Changing a Nanobody One Step at a Time Against a Burkholderiaceae Membrane Protein

The target is a membrane protein from Burkholderiaceae, and the sequence shown may be only one domain of it. The binder is a nanobody of 118 residues. Structures and outcomes alike are computed, not measured: each effect comes from comparing a structure prediction model's interface scores. Whether any of these designs binds in reality is unknown.

Target sequence: MPLRSLLRRAANCALAGAIGLAAAPAFARPGIDGVRFDPARTVRYQCDEGKQLTVRYFNSTDNQIAILRLDGKPLLFVSVLTGSGARYAHGAHLWITKGDEGMLEDLTKGENAPPVYANCRAVK

Starting design: EVQLQESGGGLVQAGGSLRLSCAASGSSFSLNVMGWYRQAPGKQREVVAVISPGGSAGYVDSVKGRFTISRDNAKNTVYLQMNSLKPEDTAVYYCNVTVRARGRNREWGKGTLVTVSS

Predicted complex (target, then binder):
Amino acid sequence: MPLRSLLRRAANCALAGAIGLAAAPAFARPGIDGVRFDPARTVRYQCDEGKQLTVRYFNSTDNQIAILRLDGKPLLFVSVLTGSGARYAHGAHLWITKGDEGMLEDLTKGENAPPVYANCRAVK
Amino acid sequence: EVQLQESGGGLVQAGGSLRLSCAASGSSFSLNVMGWYRQAPGKQREVVAVISPGGSAGYVDSVKGRFTISRDNAKNTVYLQMNSLKPEDTAVYYCNVTVRARGRNREWGKGTLVTVSS
Repeated sequence: MPLRSLLRRAANCALAGAIGLAAAPAFARPGIDGVRFDPARTVRYQCDEGKQLTVRYFNSTDNQIAILRLDGKPLLFVSVLTGSGARYAHGAHLWITKGDEGMLEDLTKGENAPPVYANCRAVK
Repeated sequence: EVQLQESGGGLVQAGGSLRLSCAASGSSFSLNVMGWYRQAPGKQREVVAVISPGGSAGYVDSVKGRFTISRDNAKNTVYLQMNSLKPEDTAVYYCNVTVRARGRNREWGKGTLVTVSS
């Protein structure tokens, strides 16, 4: 009595390992709805007390922002009015730059408090 | 430049709430860090809370969790919601732009008095 000749279709089940293409994560251009930024300009700063700060500057026609990494957390700082150089704010933090120099202030510490990151200078 | 009008102060029992408002005029309101300040009798004016143009806020430790600063850029208005008020919150409250302490010609308004009774 011949057993049912099963086709060698077992190899066909191994095809399930060909998952649909996971779209590579699309890195969105640096932008916010309706605002497109130029490519980031990344600056590393060396500050007092051995502190370092990496800042990524993004500019568009009418907008200027900076991303600062503080305590491992990327924070978006927005441009604020200034007389010379540039100033950027997030919460109570104020990043102040002129030329290759910068400092980070905490606006809750009072007028006479030293900067949180003092005497920052761009490297390279 | 920026003209500021504070309102919403008053007398309230400890544990109570008040909402302060600051109407600002001037084309640069939406581009400034705004802040609430207070001056208790015999003390120097101190910062209480600040809010960036993007709406992120910062607070002094003594008010964290109790006070909330907010802004409405379309109305050129900044607010301070004060909850769980304590007698130590008694002060004249002011709003202003938070240009670093060496900001030139920051003119202060009359402020709004908050009195918290025990």

Residues are numbered sequentially along each chain, not by an antibody scheme. In the starting model, all three of the binder's loops (CDRs) meet the target. In CDR1, Leu31 pairs backbone to backbone with target Leu81 and rests against it. In CDR2, Val50 lies on target Ala92, Ser52 on Ala89, and Pro53 on Val78 and Val80, while the Ser56 side chain hydrogen-bonds to the backbone of Gly91. Framework residues Val47 and Val60 both press on target Thr108. In CDR3, Arg100 forms a salt bridge with target Glu105, and Arg106 forms one with Glu111. The binder therefore faces a patch of small, mostly nonpolar residues with acidic ones beside it. Each variant below is built on the best design so far and compared with it.

Variant 1. The changes are Ser52→Glu/Val99→Glu. Ser52, in CDR2, lies against target Ala89; Val99, in CDR3, only grazes target Arg87. Benchmarked against the best design so far, the variant is predicted to rank far lower for binding, so the starting design stays in place. The model finds no reliable placement for it, so there are no new contacts to read. A charged Glu52 probably suits small, nonpolar Ala89 poorly, although Glu99 could have been expected to suit Arg87. The two changes are not separated.

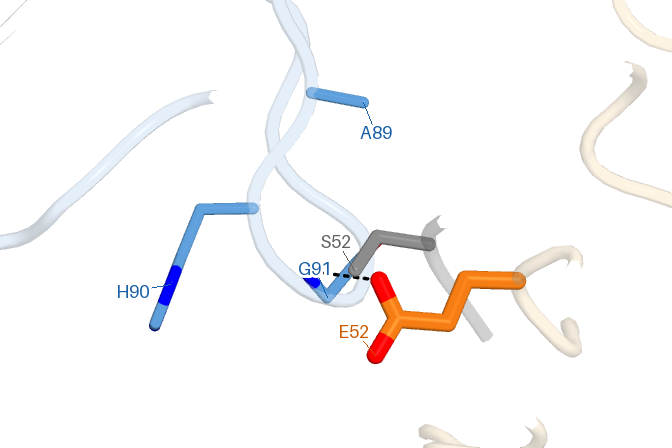
Close-up of Ser52→Glu with target residues Ala89, His90 and Gly91; the old side chain is gray, the new one orange and the target blue. In every panel, a dashed line is a polar contact in that particular model; the description keeps to bonds found in a majority of the models.

Variant 2. The changes are Ser56→Val/Gly58→Lys, both in CDR2. The Ser56 side chain hydrogen-bonds to the backbone of target Gly91, and Gly58 lightly meets Gly91, Ala92 and Thr108. Grafting the pair onto the best design so far is predicted to loosen its grip on the target severely, and the starting design is kept. Again the model settles on no dependable pose. Valine's side chain cannot form a hydrogen bond, and lysine is far bulkier than glycine; either could plausibly contribute, but the pair does not show which matters.

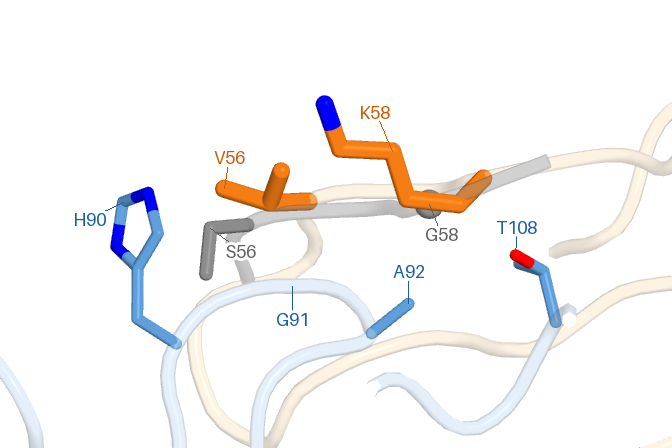
Close-up of Ser56→Val/Gly58→Lys with target residues His90, Gly91, Ala92 and Thr108.

Variant 3. A single change is made to the binder: Pro53→Thr, in CDR2. Pro53 rests on target Val78 and Val80. The computed outcome for binding is a steep decline, and the best design so far does not change. No trustworthy pose emerges. Threonine brings a polar group to a place where proline offered a nonpolar surface to two valines, which may be part of the reason.

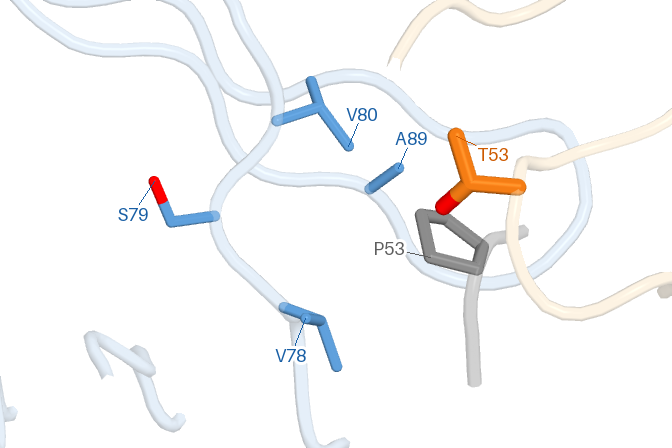
Close-up of Pro53→Thr with target residues Val78, Ser79, Val80 and Ala89.

Variant 4. The changes are Ser28→Gly/Pro53→Met. Ser28, in CDR1, makes slight contact with target Leu81, while Pro53 covers Val78 and Val80. The predicted effect on binding is strongly detrimental, and the starting design remains the reference. The model cannot place this variant with confidence either. Methionine is nonpolar, so polarity alone does not explain the trouble at position 53; its longer, more flexible side chain may fit less well. The Ser28 change came along with it, so its share is unknown.

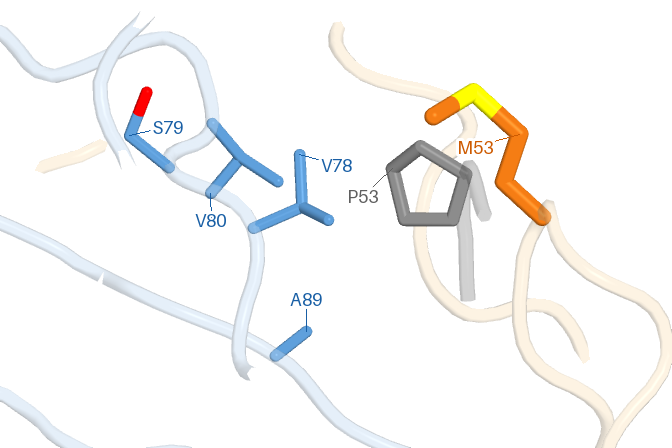
Close-up of Pro53→Met with target residues Val78, Ser79, Val80 and Ala89.

Variant 5. The changes are Val99→Ile/Arg102→Asp, both in CDR3. Val99 grazes target Arg87, and Arg102 has no lasting contact. Benchmarked against the best design so far, the variant is expected to rank about equally for binding, so it is not carried forward. Ile99 still only grazes Arg87, and Asp102 finds no lasting partner. With so little altered at the interface, a small effect is unsurprising.

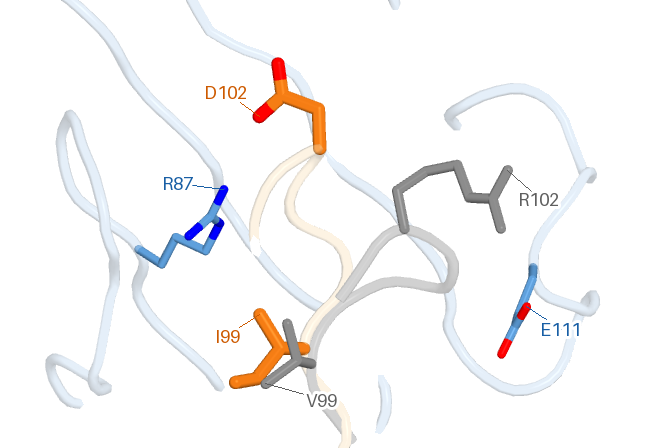
Close-up of Val99→Ile/Arg102→Asp with target residues Arg87 and Glu111.

Variant 6. The change is Pro53→Arg, at the CDR2 position that rests on target Val78 and Val80. Grafting it onto the best design so far is predicted to weaken its grip on the target greatly, and the starting design stands. There is no reliable pose. A long, charged side chain is probably a poor match for two nonpolar valines.

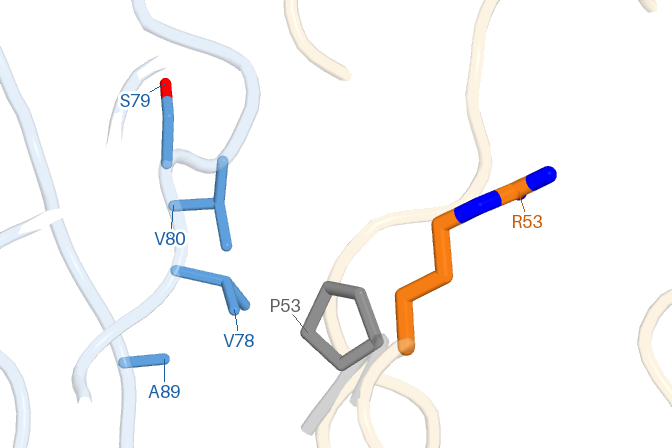
Close-up of Pro53→Arg, laid onto the earlier design's pose, with target residues Val78, Ser79, Val80 and Ala89.

Variant 7. Two changes are made to the binder: Asn32→Gln/Val99→Arg. Asn32, in CDR1, lightly meets target Leu81, and Val99 lightly meets Arg87. The predicted outcome for binding is an improvement, and this variant becomes the best design so far. Yet Gln32 and Arg99 touch the same residues as lightly as before. The contacts do not explain the gain, especially as Arg99 and Arg87 carry like charges, and the two changes cannot be told apart.

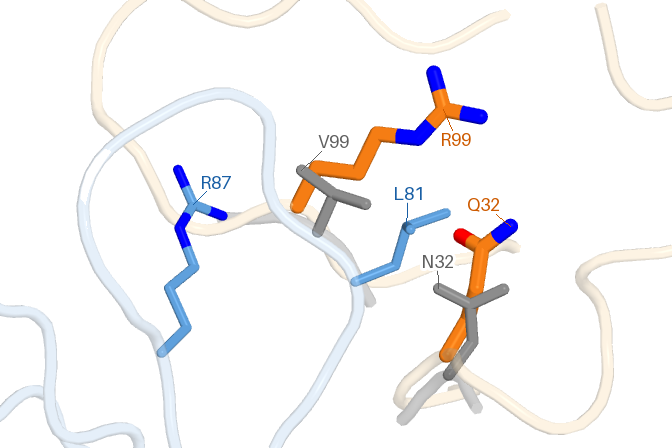
Close-up of Asn32→Gln/Val99→Arg with target residues Leu81 and Arg87.

Variant 8. The change is Ser28→Thr, in CDR1, where Ser28 makes slight contact with target Leu81. Its modelled effect on binding is close to neutral, and the best design so far is retained. Thr28 now sits more firmly against Leu81, as its extra methyl group would allow. Elsewhere, the binder's Arg100 comes close to target Arg87, and that pairing of like charges may offset the benefit.

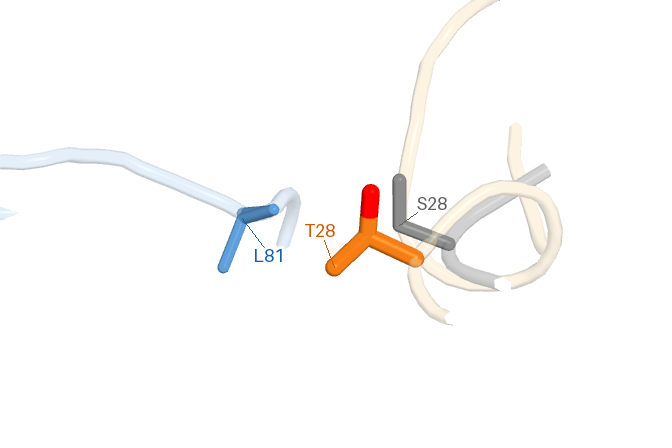
Close-up of Ser28→Thr with target residue Leu81.

Variant 9. The change is Arg106→Asn, in CDR3, where Arg106 forms a salt bridge with target Glu111. Benchmarked against the best design so far, the variant is predicted to rank about the same for binding, and it is set aside. Asn106, being uncharged, loses the salt bridge and finds no lasting contact. Arg100 again nears Arg87, while the backbone of binder Ala101 gains a hydrogen bond to target Glu105, which perhaps makes up for the loss.

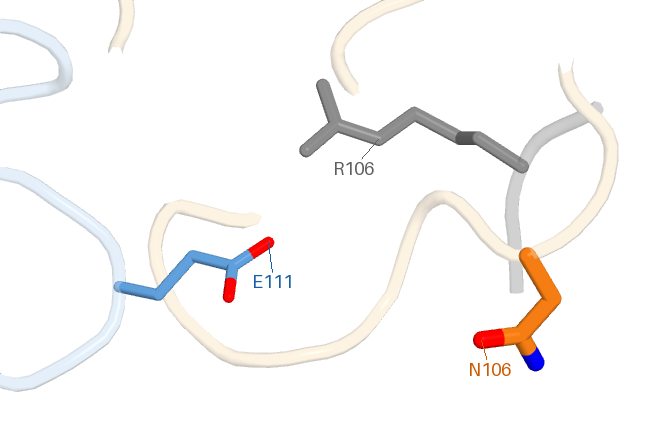
Close-up of Arg106→Asn with target residue Glu111.

Variant 10. The change is Ser52→Pro, in CDR2, where Ser52 lies on target Ala89. Grafting it onto the best design so far is predicted to improve its grip on the target, and it is carried forward. Pro52 reaches His90 and Gly91 as well as Ala89. Swapping a polar side chain for a nonpolar one probably suits this patch.

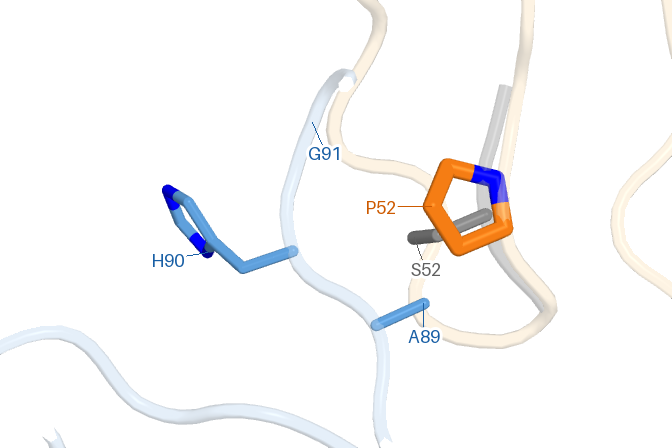
Close-up of Ser52→Pro with target residues Ala89, His90 and Gly91.

Variant 11. A change is made to the binder: Gly58→Asp, in CDR2, where Gly58 lightly meets target Gly91 and Ala92. The computed outcome for binding is a large decline, so the best design so far is unchanged. This time there is a pose to inspect. Asp58 presses on Gly91 and Ala92, and its side chain hydrogen-bonds to the backbone of Ala92. However, Pro52 loses its contact with His90, and Pro53 loses Val78. The larger side chain seems to gain local contacts at its neighbors' expense.

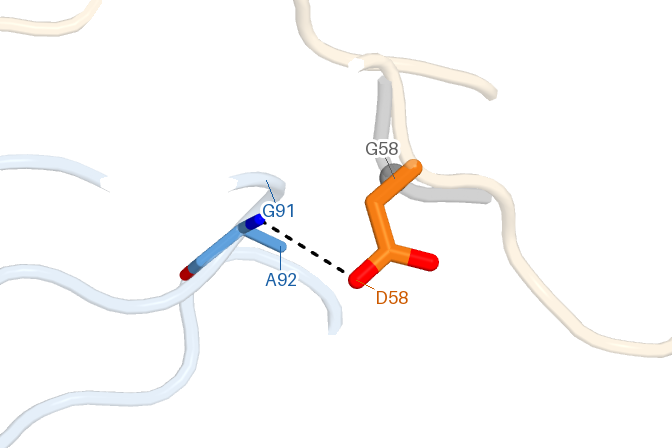
Close-up of Gly58→Asp with target residues Gly91 and Ala92.

Variant 12. The change is Pro52→Ala, at the CDR2 position now lying on target Ala89, His90 and Gly91. The effect on binding is predicted to be roughly neutral, and Pro52 is kept. Ala52 touches only Ala89. The wider reach of proline therefore seems to add little; a small nonpolar side chain may be enough.

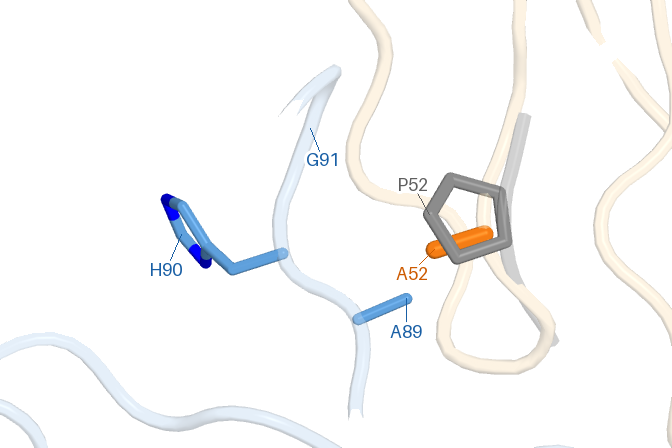
Close-up of Pro52→Ala with target residues Ala89, His90 and Gly91.

Variant 13. The changes are Gly54→Asp/Thr98→Ile. Gly54, in CDR2, just meets target Val78, while Thr98, in CDR3, lies on Leu107. Benchmarked against the best design so far, the variant is predicted to rank higher for binding, and it takes over as the best. Asp54 now makes fuller contact with Val78, Ile98 stays on Leu107, and the backbone of Arg99 gains a hydrogen bond to Arg87. Isoleucine is less polar than threonine, which plausibly suits Leu107, but the pair leaves the credit undivided.

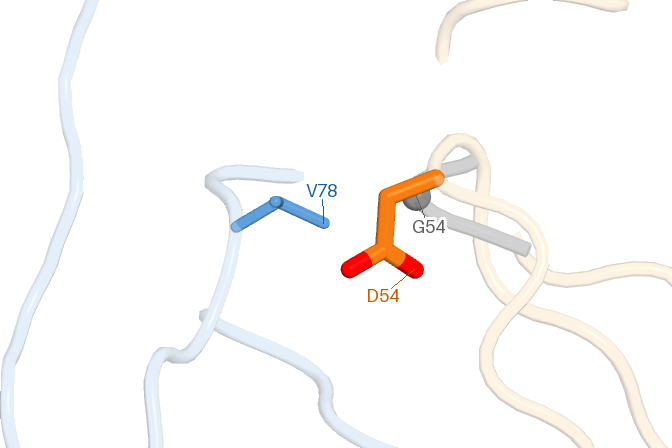
Close-up of Gly54→Asp with target residue Val78.

Variant 14. The changes are Pro52→Val/Arg104→Tyr. Pro52 covers target Ala89, His90 and Gly91, and in this best design Arg104, in CDR3, forms a salt bridge with Glu111. Grafting the pair onto it is predicted to loosen its grip on the target badly, and the best design so far is kept. The model offers no dependable pose. Tyrosine lacks the positive charge that met Glu111, a possible cause, but Val52 cannot be ruled out.

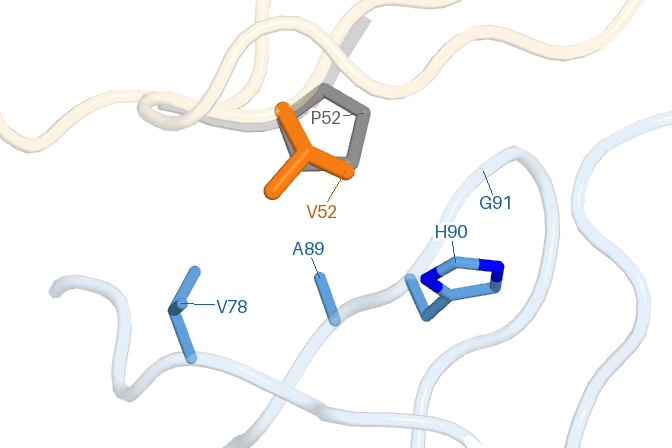
Close-up of Pro52→Val with target residues Val78, Ala89, His90 and Gly91.

Variant 15. Two changes are made to the binder: Pro52→Ala/Arg102→Ser. Pro52 covers target Ala89, His90 and Gly91, and Arg102, in CDR3, now lies against Arg87. The predicted outcome for binding is an improvement, and this variant becomes the best design so far. Ala52 keeps only Ala89, and Ser102 has no lasting contact. The Ala101 backbone gains a hydrogen bond to Glu105, while the Arg100 side chain loses one to the backbone of Asp106. Removing a positive charge from beside Arg87 may help, but the changes were made together.

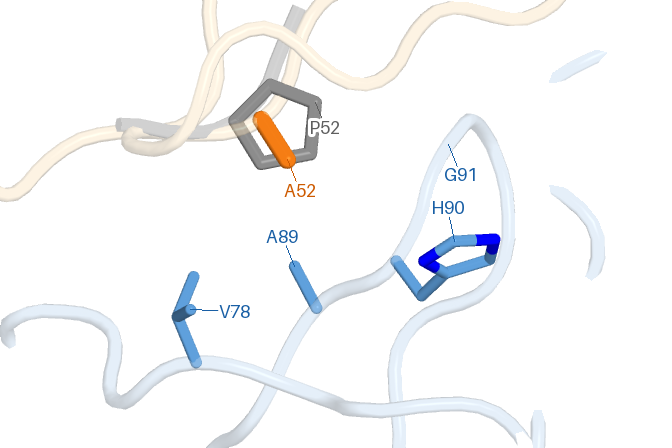
Close-up of Pro52→Ala with target residues Val78, Ala89, His90 and Gly91.

Variant 15 is the overall best, and it is predicted to bind far better than the starting design. It carries Asn32→Gln, Ser52→Ala, Gly54→Asp, Thr98→Ile, Val99→Arg and Arg102→Ser.

Final design: EVQLQESGGGLVQAGGSLRLSCAASGSSFSLQVMGWYRQAPGKQREVVAVIAPDGSAGYVDSVKGRFTISRDNAKNTVYLQMNSLKPEDTAVYYCNVIRRASGRNREWGKGTLVTVSS

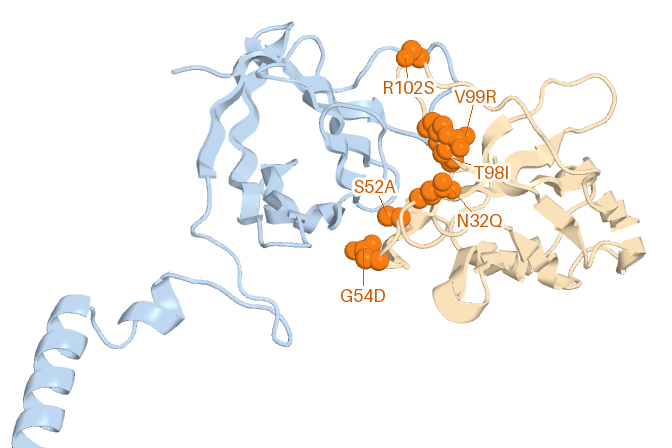
The whole final complex, with the target pale blue, the binder pale orange and the side chains that differ from the start shown as orange spheres.

What this target wants from a binder, as far as the predictions show, is a close-fitting CDR2 on its small nonpolar patch and a CDR3 that manages charge. At position 53 they favor proline against Val78 and Val80: threonine, methionine and arginine all fare far worse, though methionine came with a second change. At position 52 they favor a small nonpolar residue on Ala89, with alanine and proline about equal when compared directly; glutamate and valine appear only in poor pairs. Position 58 is best left as glycine, since aspartate alone is costly and lysine fails alongside another change. Ser56 is worth keeping for its hydrogen bond to Gly91, though its loss was never tested alone.

Nonpolar residues also serve at Leu31 against Leu81, Val50 against Ala92 and Leu107, and Ile98 against Leu107. In CDR3, Arg100 is a central contact in the final model: its side chain hydrogen-bonds to the backbone of Leu107, Lys109 and Gly110. Positive charge is not equally useful everywhere, since Arg106 can be replaced at little predicted cost and Arg102 gave way to serine in a favorable pair. Arg99 also arrived in a favorable pair, for reasons the contacts leave open. The predictions advise against bulk at position 58, charge at position 53, and judging a change by its new contacts alone.